# Substitutions in a nanobody against 3-oxoacyl-ACP reductase

The target is 3-oxoacyl-ACP reductase from Pseudomonadota.

Target sequence: MQELSMNKQDCETAVITGAAGEIPAAIAKRFHDRNIRLLLSDISMEALTPLVESLGGEQSCYGMMQDVSKAEDAERLALKCQEIFGKVDYIVTAAGLYQHLPLGEIGVSEWRNSLAINLDGVFYTIQALRPLLSHRSSIVNLASLAGQRGSINHTPYATAKGGVLTLTRSLAQELSPLTRVNAVSPGLIDTRMMKSLDEIKRQNMIDSTPLQRLGRPDEVASVVDFLCSDAASYITGEAIQVNGGLYIN

Starting nanobody, numbered sequentially along the chain: QVQLQESGGGSVQAGGSLKLSCAASGRSVSDLNMGWFRQAPGQDREFVATIFYNDGTLYADSVKGRFTISRDNAKNTGYLQMNSLKPEDTAVYYCAAVDAGRGFPLSSVEYWGQGTQVTVSS

Folding the sequences together gives this model.
């Protein structure tokens, strides 16, 4: 009974970037079901607002706009987090941009934009929130299968996601012992991002996947939830692949 | 229990500087998140700056670039250096603290100082 009536200063809190995406929305729902108070960000408030409302509104879930490629937006996120929570127990960096860009067609602006969103945005967000990290906090970065093995015609994205894996390792060492830092590398997950792929190519990848299907957003979210739980208390600097066996190393 | 005693307030002309101090007793400042809030007449108490147990800092947009928060663990004292002061900075400034690792919204501040007046004249 005492546990069920926890005072708001003692409630766990989380920040999730790119939260209007299907995987991060599933993470937000799992955290909400654990009575974790949420600050969600996305570049599109139109996409974000229905999610915030479905998760109980301002007492349980706050939303704000963030362009993760802008360091100033990460600073505003930290000020908001200070104002409403004063600490952060869990950070999930889940904003991303997936683009088909054959090597000969990659312009400088597309290259820079992909790195700014997929890599720099992870750095900006964690750096800005660092003062707020609680004594037993956990950071989970959404990487990708592409960051693990590369991806044909997706070199900027794959490069950035590989950088996220190294950033995770560096920060796990630097933020210890009070903060654990891990990554999750999804493979083929049934999301709108997956629909940007050619259908024949997508079917071939499913055929090459030992589990013979696309993963569900909730199957990634459950691993993120595990990494933020006491069950993962001895796990830091790790990247968990959630890809149905499509890539095994 | 933590007790906080502010000092260093006073009157200054616009463009001037003041340095506020907040001496803590009862606990080490290394175990605390410490901050400053201010209240102008007829206004709600507003956040100014925080220094966290891990030496991270956050500032309200209205003071960023002009104010610097710091602490000295050996003296068990927090500080707020206020430069380029403006008349709108006129307020009572309160030192605040909470145990490290806990939230620091206005409603969760555990320890308050008595306040020190800062007046900035044009």
């Amino acid at each position: 009974m005492q546990e069920l009536s926890m005072n708001k200063q003692d409630c766990e809190t989380a920040v999730i970037t790119g939260a209007a995406g299907e995987i991060p929305a599933a993470i937000a729902k799992r955290f909400h079901d654990r009575n974790i108070r949420l600050l969600l960000s996305d570049i599109s408030m139109e996409a974000l607002t229905p999610l915030v409302e479905s998760l109980g509104g301002e007492q349980s879930c706050y939303g704000m706009m963030q362009d993760v490629s802008k360091a100033e937006d990460a600073e505003r996120l930290a000020l908001k987090c200070q104002e409403i929570f004063g600490k952060v127990d869990y950070i999930v960096t889940a904003a991303g941009l997936y683009q088909h860009l054959p090597l000969g067609e990659i312009g400088v602006s597309e290259w820079r934009n992909s790195l700014a969103i997929n890599l720099d945005g992870v750095f900006y967000t964690i750096q800005a929130l660092r003062p707020l990290l609680s004594h037993r906090s956990s950071i989970v970065n959404l990487a990708s299968l592409a960051g693990q093995r590369g991806s044909i015609n997706h070199t900027p994205y794959a490069t950035a996601k590989g950088g996220v894996l190294t950033l995770t390792r560096s920060l796990a060492q630097e933020l210890s012992p009070l903060t654990r830092v891990n990554a999750v590398s999804p493979g083929l997950i049934d999301t709108r991002m997956m629909k940007s792929l050619d259908e024949i190519k997508r079917q071939n990848m499913i055929d090459s996947t030992p589990l013979q299907r696309l993963g569900r957003p909730d199957e990634v979210a459950s691993v993120v939830d595990f990494l933020c739980s006491d069950a993962a208390s001895y796990i830091t600097g790790e990247a968990i692949q959630v890809n149905g066996g499509l890539y095994i190393n | 229990q933590v007790q906080l005693q502010e000092s260093g307030g006073g009157s200054v002309q616009a463009g001037g500087s003041l340095k506020l101090s907040c001496a803590a007793s009862g606990r080490s400042v290394s175990d605390l998140n410490m901050g400053w809030f201010r209240q102008a007449p007829g206004q709600d108490r507003e956040f100014v700056a925080t220094i966290f147990y891990n030496d991270g800092t956050l500032y309200a947009d209205s003071v960023k670039g002009r104010f610097t928060i710091s602490r000295d663990n050996a003296k068990n004292t927090g500080y707020l250096q206020m430069n380029s002061l403006k008349p709108e900075d006129t307020a009572v400034y309160y030192c605040a603290a909470v145990d490290a690792g806990r939230g620091f919204p206005l409603s969760s501040v555990e320890y308050w100082g008595q306040g020190t007046q800062v007046t900035v004249s044009s």

All structures and binding changes here are computed rather than measured, reflecting how a structure prediction model rates each variant's interface.

## 1. p.Tyr59Ser

With p.Tyr59Ser in CDR2, the nanobody scores level with the starting design, which remains the reference. Either side chain only grazes target Leu79, so the ring seems to contribute little. Elsewhere, target Gln82 loses its hydrogen bond to binder Thr50 and gains one to the backbone of binder Phe104.

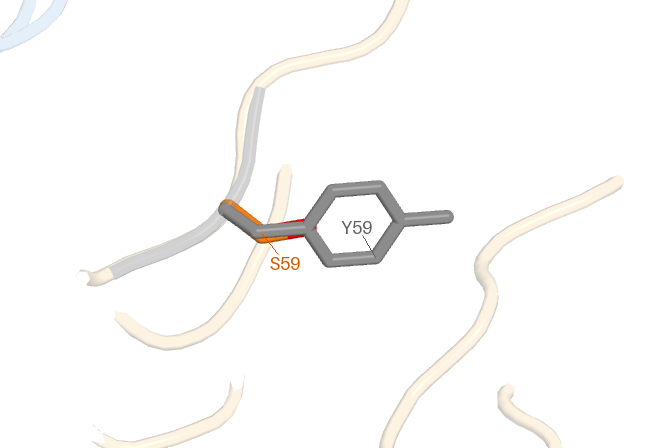
Close-up of p.Tyr59Ser, with the old side chain gray and the new one orange; target residues, blue where shown, are too distant to be drawn here. Each close-up shows one of several predicted models, with close polar atoms joined by dashes; some don't hold up in repeat predictions, and the text doesn't count them.

## 2. p.Tyr53Arg/p.Pro105Arg

The pair p.Tyr53Arg/p.Pro105Arg makes a far poorer predicted binder. In the reference, Tyr53 of CDR2 hydrogen-bonds to the backbone of target Leu133 and lies against His135 and Leu178, while Pro105 of CDR3 rests on target Phe85. The variant cannot be placed reliably on the target, and this step alone cannot say which arginine is responsible.

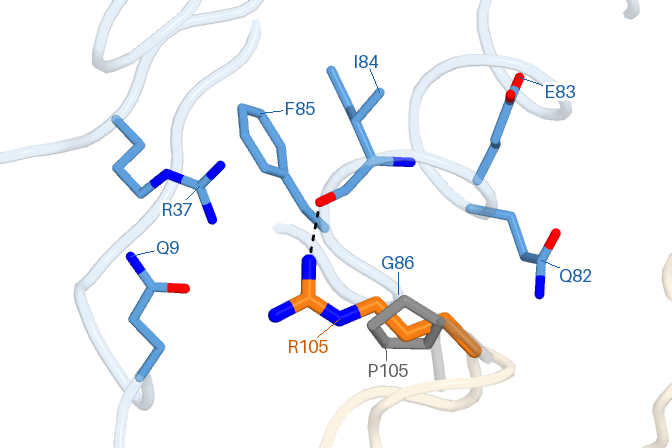
The p.Pro105Arg substitution with target Gln9, Arg37 and Gln82 through Gly86.

## 3. p.Thr50Tyr/p.Ala100His

Combining p.Thr50Tyr/p.Ala100His is predicted to diminish binding sharply. Thr50 in CDR2 hydrogen-bonds to target Gln82, and Ala100 in CDR3 just brushes target His135; the variant has no dependable binding mode. Step 1 loses the Thr50 bond at no cost, so added bulk at one or both sites is the likelier trouble.

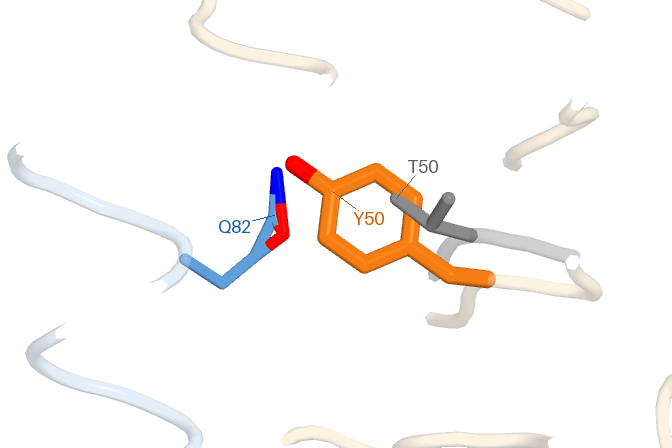
The p.Thr50Tyr substitution beside target Gln82.

## 4. p.Thr57Lys/p.Pro105Arg

The variant p.Thr57Lys/p.Pro105Arg scores far above the starting design and becomes the reference. Position 57 in CDR2 only skims target Pro131, before and after. Where Pro105 rested on target Phe85, Arg105 stretches along Ile84, Phe85 and Gly86 and hydrogen-bonds to the Ile84 backbone. A target helix ends here, and the exposed carbonyls at a helix end generally suit arginine, which may offset the nearby positive charge of target Arg37.

Binder Leu58 also gains contact with target Pro131, and the backbone of binder Phe104 bonds to target Gln82 and Gly86. The contacts point to Arg105, although neither substitution is tested alone. Since Arg105 is acceptable here, p.Tyr53Arg becomes the main suspect in step 2.

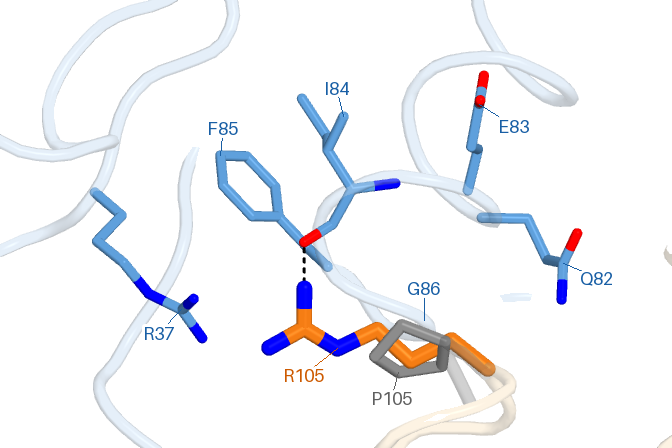
The p.Pro105Arg substitution with target Arg37 and Gln82 through Gly86.

## 5. p.Leu58Val/p.Arg102His

With p.Leu58Val/p.Arg102His, the design scores far below the new reference. Leu58 in CDR2 nestles against target Gln82, Pro131 and Leu132, whereas Arg102 in CDR3 makes only glancing contact with target Met6 and Asp10. The variant's placement is uncertain. Leu58 has more packing to lose, but the pair does not separate the two effects.

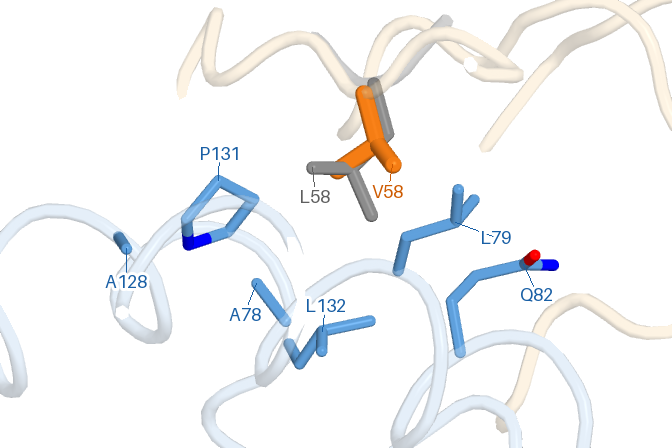
The p.Leu58Val substitution among target Ala78, Leu79, Gln82, Ala128, Pro131 and Leu132.

## 6. p.Tyr53Trp/p.Arg102Gly

Introducing p.Tyr53Trp/p.Arg102Gly gives a much poorer predicted binder, with no trustworthy complex to inspect. Tryptophan is aromatic but larger than Tyr53, and lacks the hydroxyl that presumably bonds to target Leu133. Glycine at 102 removes a marginal contact and may loosen CDR3. Either could account for the loss.

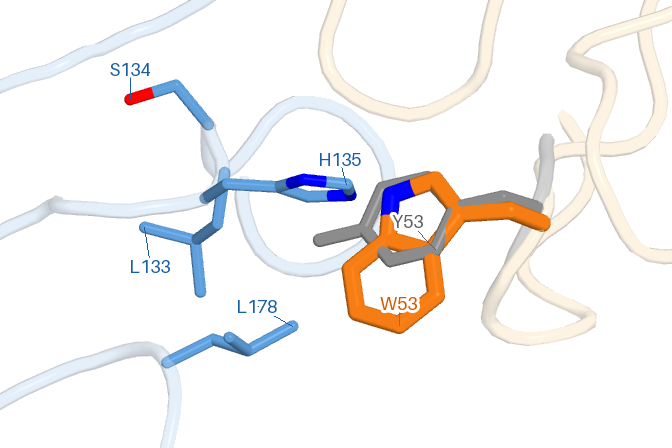
The p.Tyr53Trp substitution with target Leu133, Ser134, His135 and Leu178.

## 7. p.Phe52Glu/p.Tyr53Trp

The adjacent CDR2 substitutions p.Phe52Glu/p.Tyr53Trp are predicted to diminish binding greatly. Phe52 covers target Pro131 and Leu132, a nonpolar patch where burying a carboxylate should be costly, and the variant finds no convincing fit. Trp53 is common to this step and the previous one, but never appears alone, so its share remains unclear.

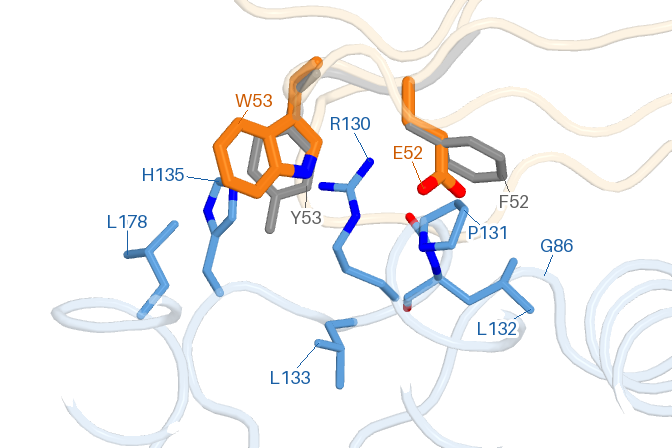
The p.Phe52Glu/p.Tyr53Trp variant laid onto the reference pose, with target Gly86, Arg130 through Leu133, His135 and Leu178.

## 8. p.Leu58Val

On its own, p.Leu58Val scores far below the reference, so it would suffice to explain step 5. Again the model cannot settle on an interface. Valine is hydrophobic too, but it is shorter and branches next to the backbone, so it probably cannot reach across target Gln82, Pro131 and Leu132 as leucine does.

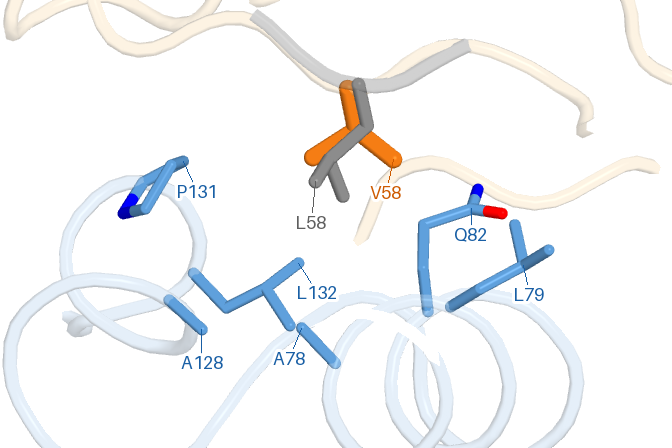
The p.Leu58Val substitution with target Ala78, Leu79, Gln82, Ala128, Pro131 and Leu132.

## 9. p.Asp55Tyr

The CDR2 substitution p.Asp55Tyr yields a far poorer predicted binder. Asp55 hardly meets target Arg130, and the variant has no reliable placement, so the contacts do not explain the drop. A bulky ring might disturb the loop that presents binder Tyr53 and Asn54.

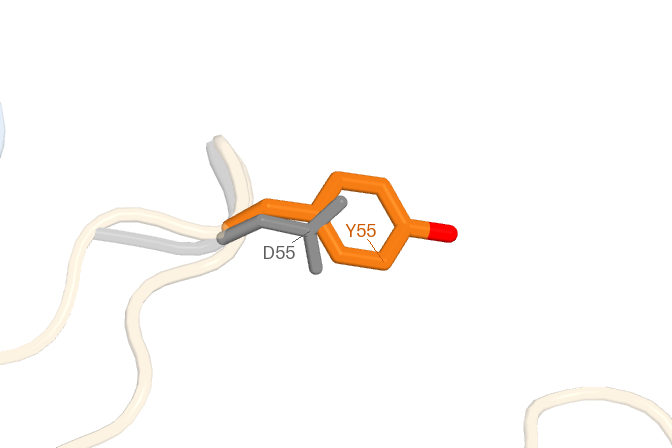
The p.Asp55Tyr substitution, with no target residue near enough to be drawn.

## 10. p.Arg105Leu

With p.Arg105Leu, the design scores below the reference. Leucine keeps the packing against target Ile84, Phe85 and Gly86 and removes the like charge near Arg37, while binder Ser108 gains contact with target Gln9. However, the hydrogen bond to the Ile84 backbone is gone. That bond appears to be worth more than any repulsion costs.

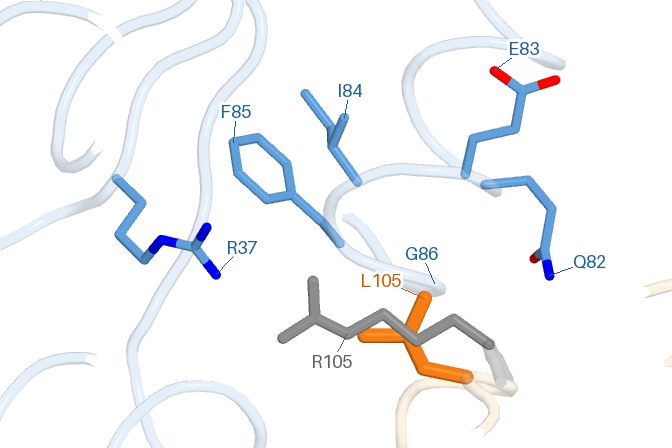
The p.Arg105Leu substitution with target Arg37 and Gln82 through Gly86.

## 11. p.Tyr53Asn

The single substitution p.Tyr53Asn is predicted to diminish binding severely. Tyrosine's hydrogen bond to target Leu133 and its packing against His135 and Leu178 disappear, and asparagine makes no consistent contact in their place. Binder Leu58 also slips off target Pro131. This isolates Tyr53 as important: a short polar side chain apparently offers neither the reach nor the flat surface needed.

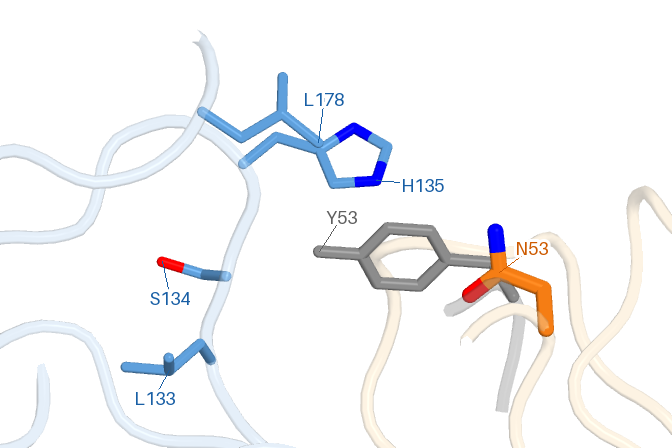
The p.Tyr53Asn substitution with target Leu133, Ser134, His135 and Leu178.

## 12. p.Gly103Ala

In CDR3, p.Gly103Ala makes a poorer predicted binder. Gly103 lightly touches target Phe85, Gly86 and Lys87. Alanine sits more firmly against Gly86 and Lys87, but binder Leu58 loses its contact with target Pro131. The methyl group may shift the nanobody or restrict the loop's backbone, so that a local gain costs packing elsewhere.

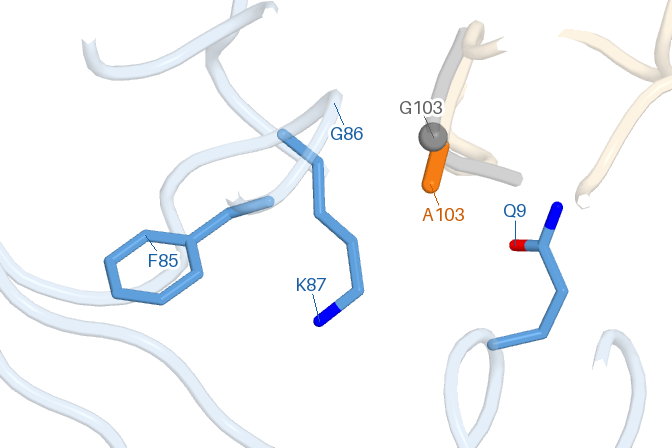
The p.Gly103Ala substitution with target Gln9, Phe85, Gly86 and Lys87.

## 13. p.Ser108Gly

The CDR3 substitution p.Ser108Gly is predicted to boost binding, and joins Lys57 and Arg105 in the reference. Neither serine nor glycine holds a steady contact with the target, so the contacts leave this gain unexplained. Glycine's backbone freedom may help CDR3 adopt its bound shape.

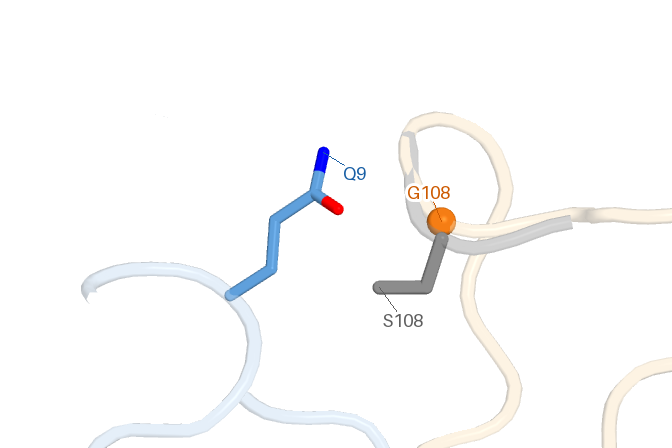
The p.Ser108Gly substitution with target Gln9.

## 14. p.Gly103Ile

The variant p.Gly103Ile scores far below the updated reference. It puts a branched side chain where glycine skims target Phe85, Gly86 and Lys87, and no well-defined complex emerges. The penalty grows from alanine to isoleucine, suggesting that this position has little room for any side chain.

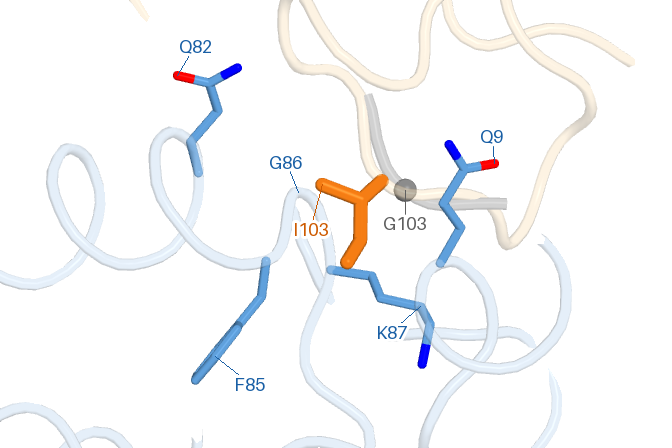
The p.Gly103Ile variant laid onto the reference pose, with target Gln9, Gln82, Phe85, Gly86 and Lys87.

## 15. p.Phe104Glu

With p.Phe104Glu in CDR3, the nanobody is a much poorer predicted binder. Phe104 uses its backbone to hydrogen-bond to target Gln82 and the Gly86 backbone. Glutamate could in principle do the same, yet the variant cannot be positioned with confidence. Perhaps the ring holds the loop in shape, or the new charge is unwelcome near target Asp10.

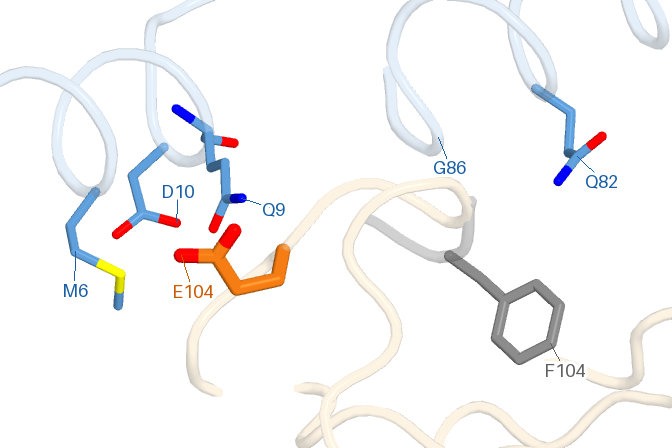
The p.Phe104Glu variant laid onto the reference pose, with target Met6, Gln9, Asp10, Gln82 and Gly86.

## 16. p.Asp55Lys

The charge reversal p.Asp55Lys scores about the same as the reference and is not carried forward. Lysine, like aspartate, only brushes target Arg130, though the backbone of binder Asn54 loses its hydrogen bond to that residue. A negative charge thus seems unnecessary at 55, and the loss in step 9 more likely reflects tyrosine's shape.

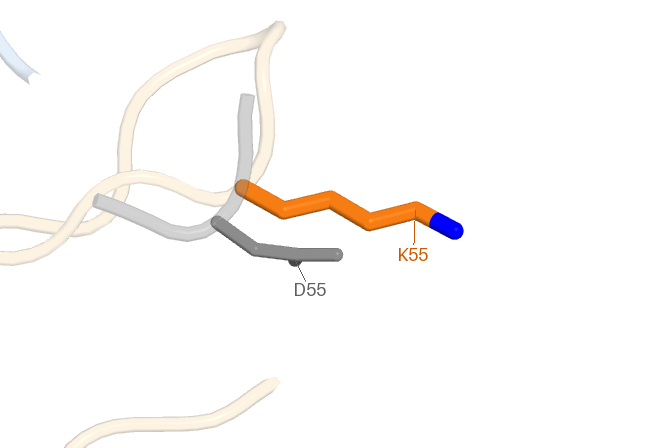
The p.Asp55Lys substitution, with no target residue close enough to be shown.

## The final design

The best design carries p.Thr57Lys/p.Pro105Arg/p.Ser108Gly. It scores far above the start, and its interface is predicted with confidence.

Final sequence: QVQLQESGGGSVQAGGSLKLSCAASGRSVSDLNMGWFRQAPGQDREFVATIFYNDGKLYADSVKGRFTISRDNAKNTGYLQMNSLKPEDTAVYYCAAVDAGRGFRLSGVEYWGQGTQVTVSS

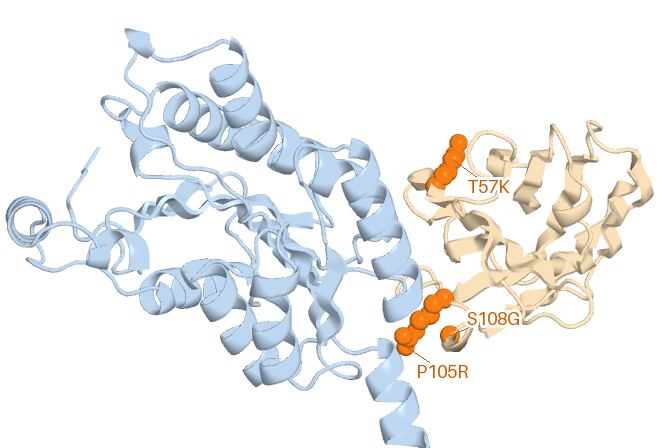
The final complex, with the target pale blue, the binder pale orange and the side chains that differ from the start as orange spheres.

## What this target wants from a binder

The predictions favor a CDR2 fitted closely to the target's Arg130 to His135 segment. Binder Phe52 and Leu58 supply hydrophobic cover for target Pro131 and Leu132, with leucine's reach apparently important. Tyr53 offers a ring to target His135 and Leu178 and a hydrogen bond to the Leu133 backbone, while binder Asn54 bonds to the backbone of target Arg130 and Pro131.

In CDR3, they favor hydrogen bonds to the end of the target helix around Gln82 to Gly86, made by the backbone of Phe104 and by arginine at 105, with glycine preferred at 103 and 108. Binder Phe47 also lies against target Gln82, and binder Lys64 and Arg102 form salt bridges with target Glu75 and Asp10, respectively, though none of these is tested alone.

Positions 59 and 55 appear to tolerate serine and lysine, respectively. The predictions argue against shortening Tyr53 or Leu58, placing tyrosine at 55, adding a side chain at 103, making 104 acidic, or trading the hydrogen bond at 105 for packing alone.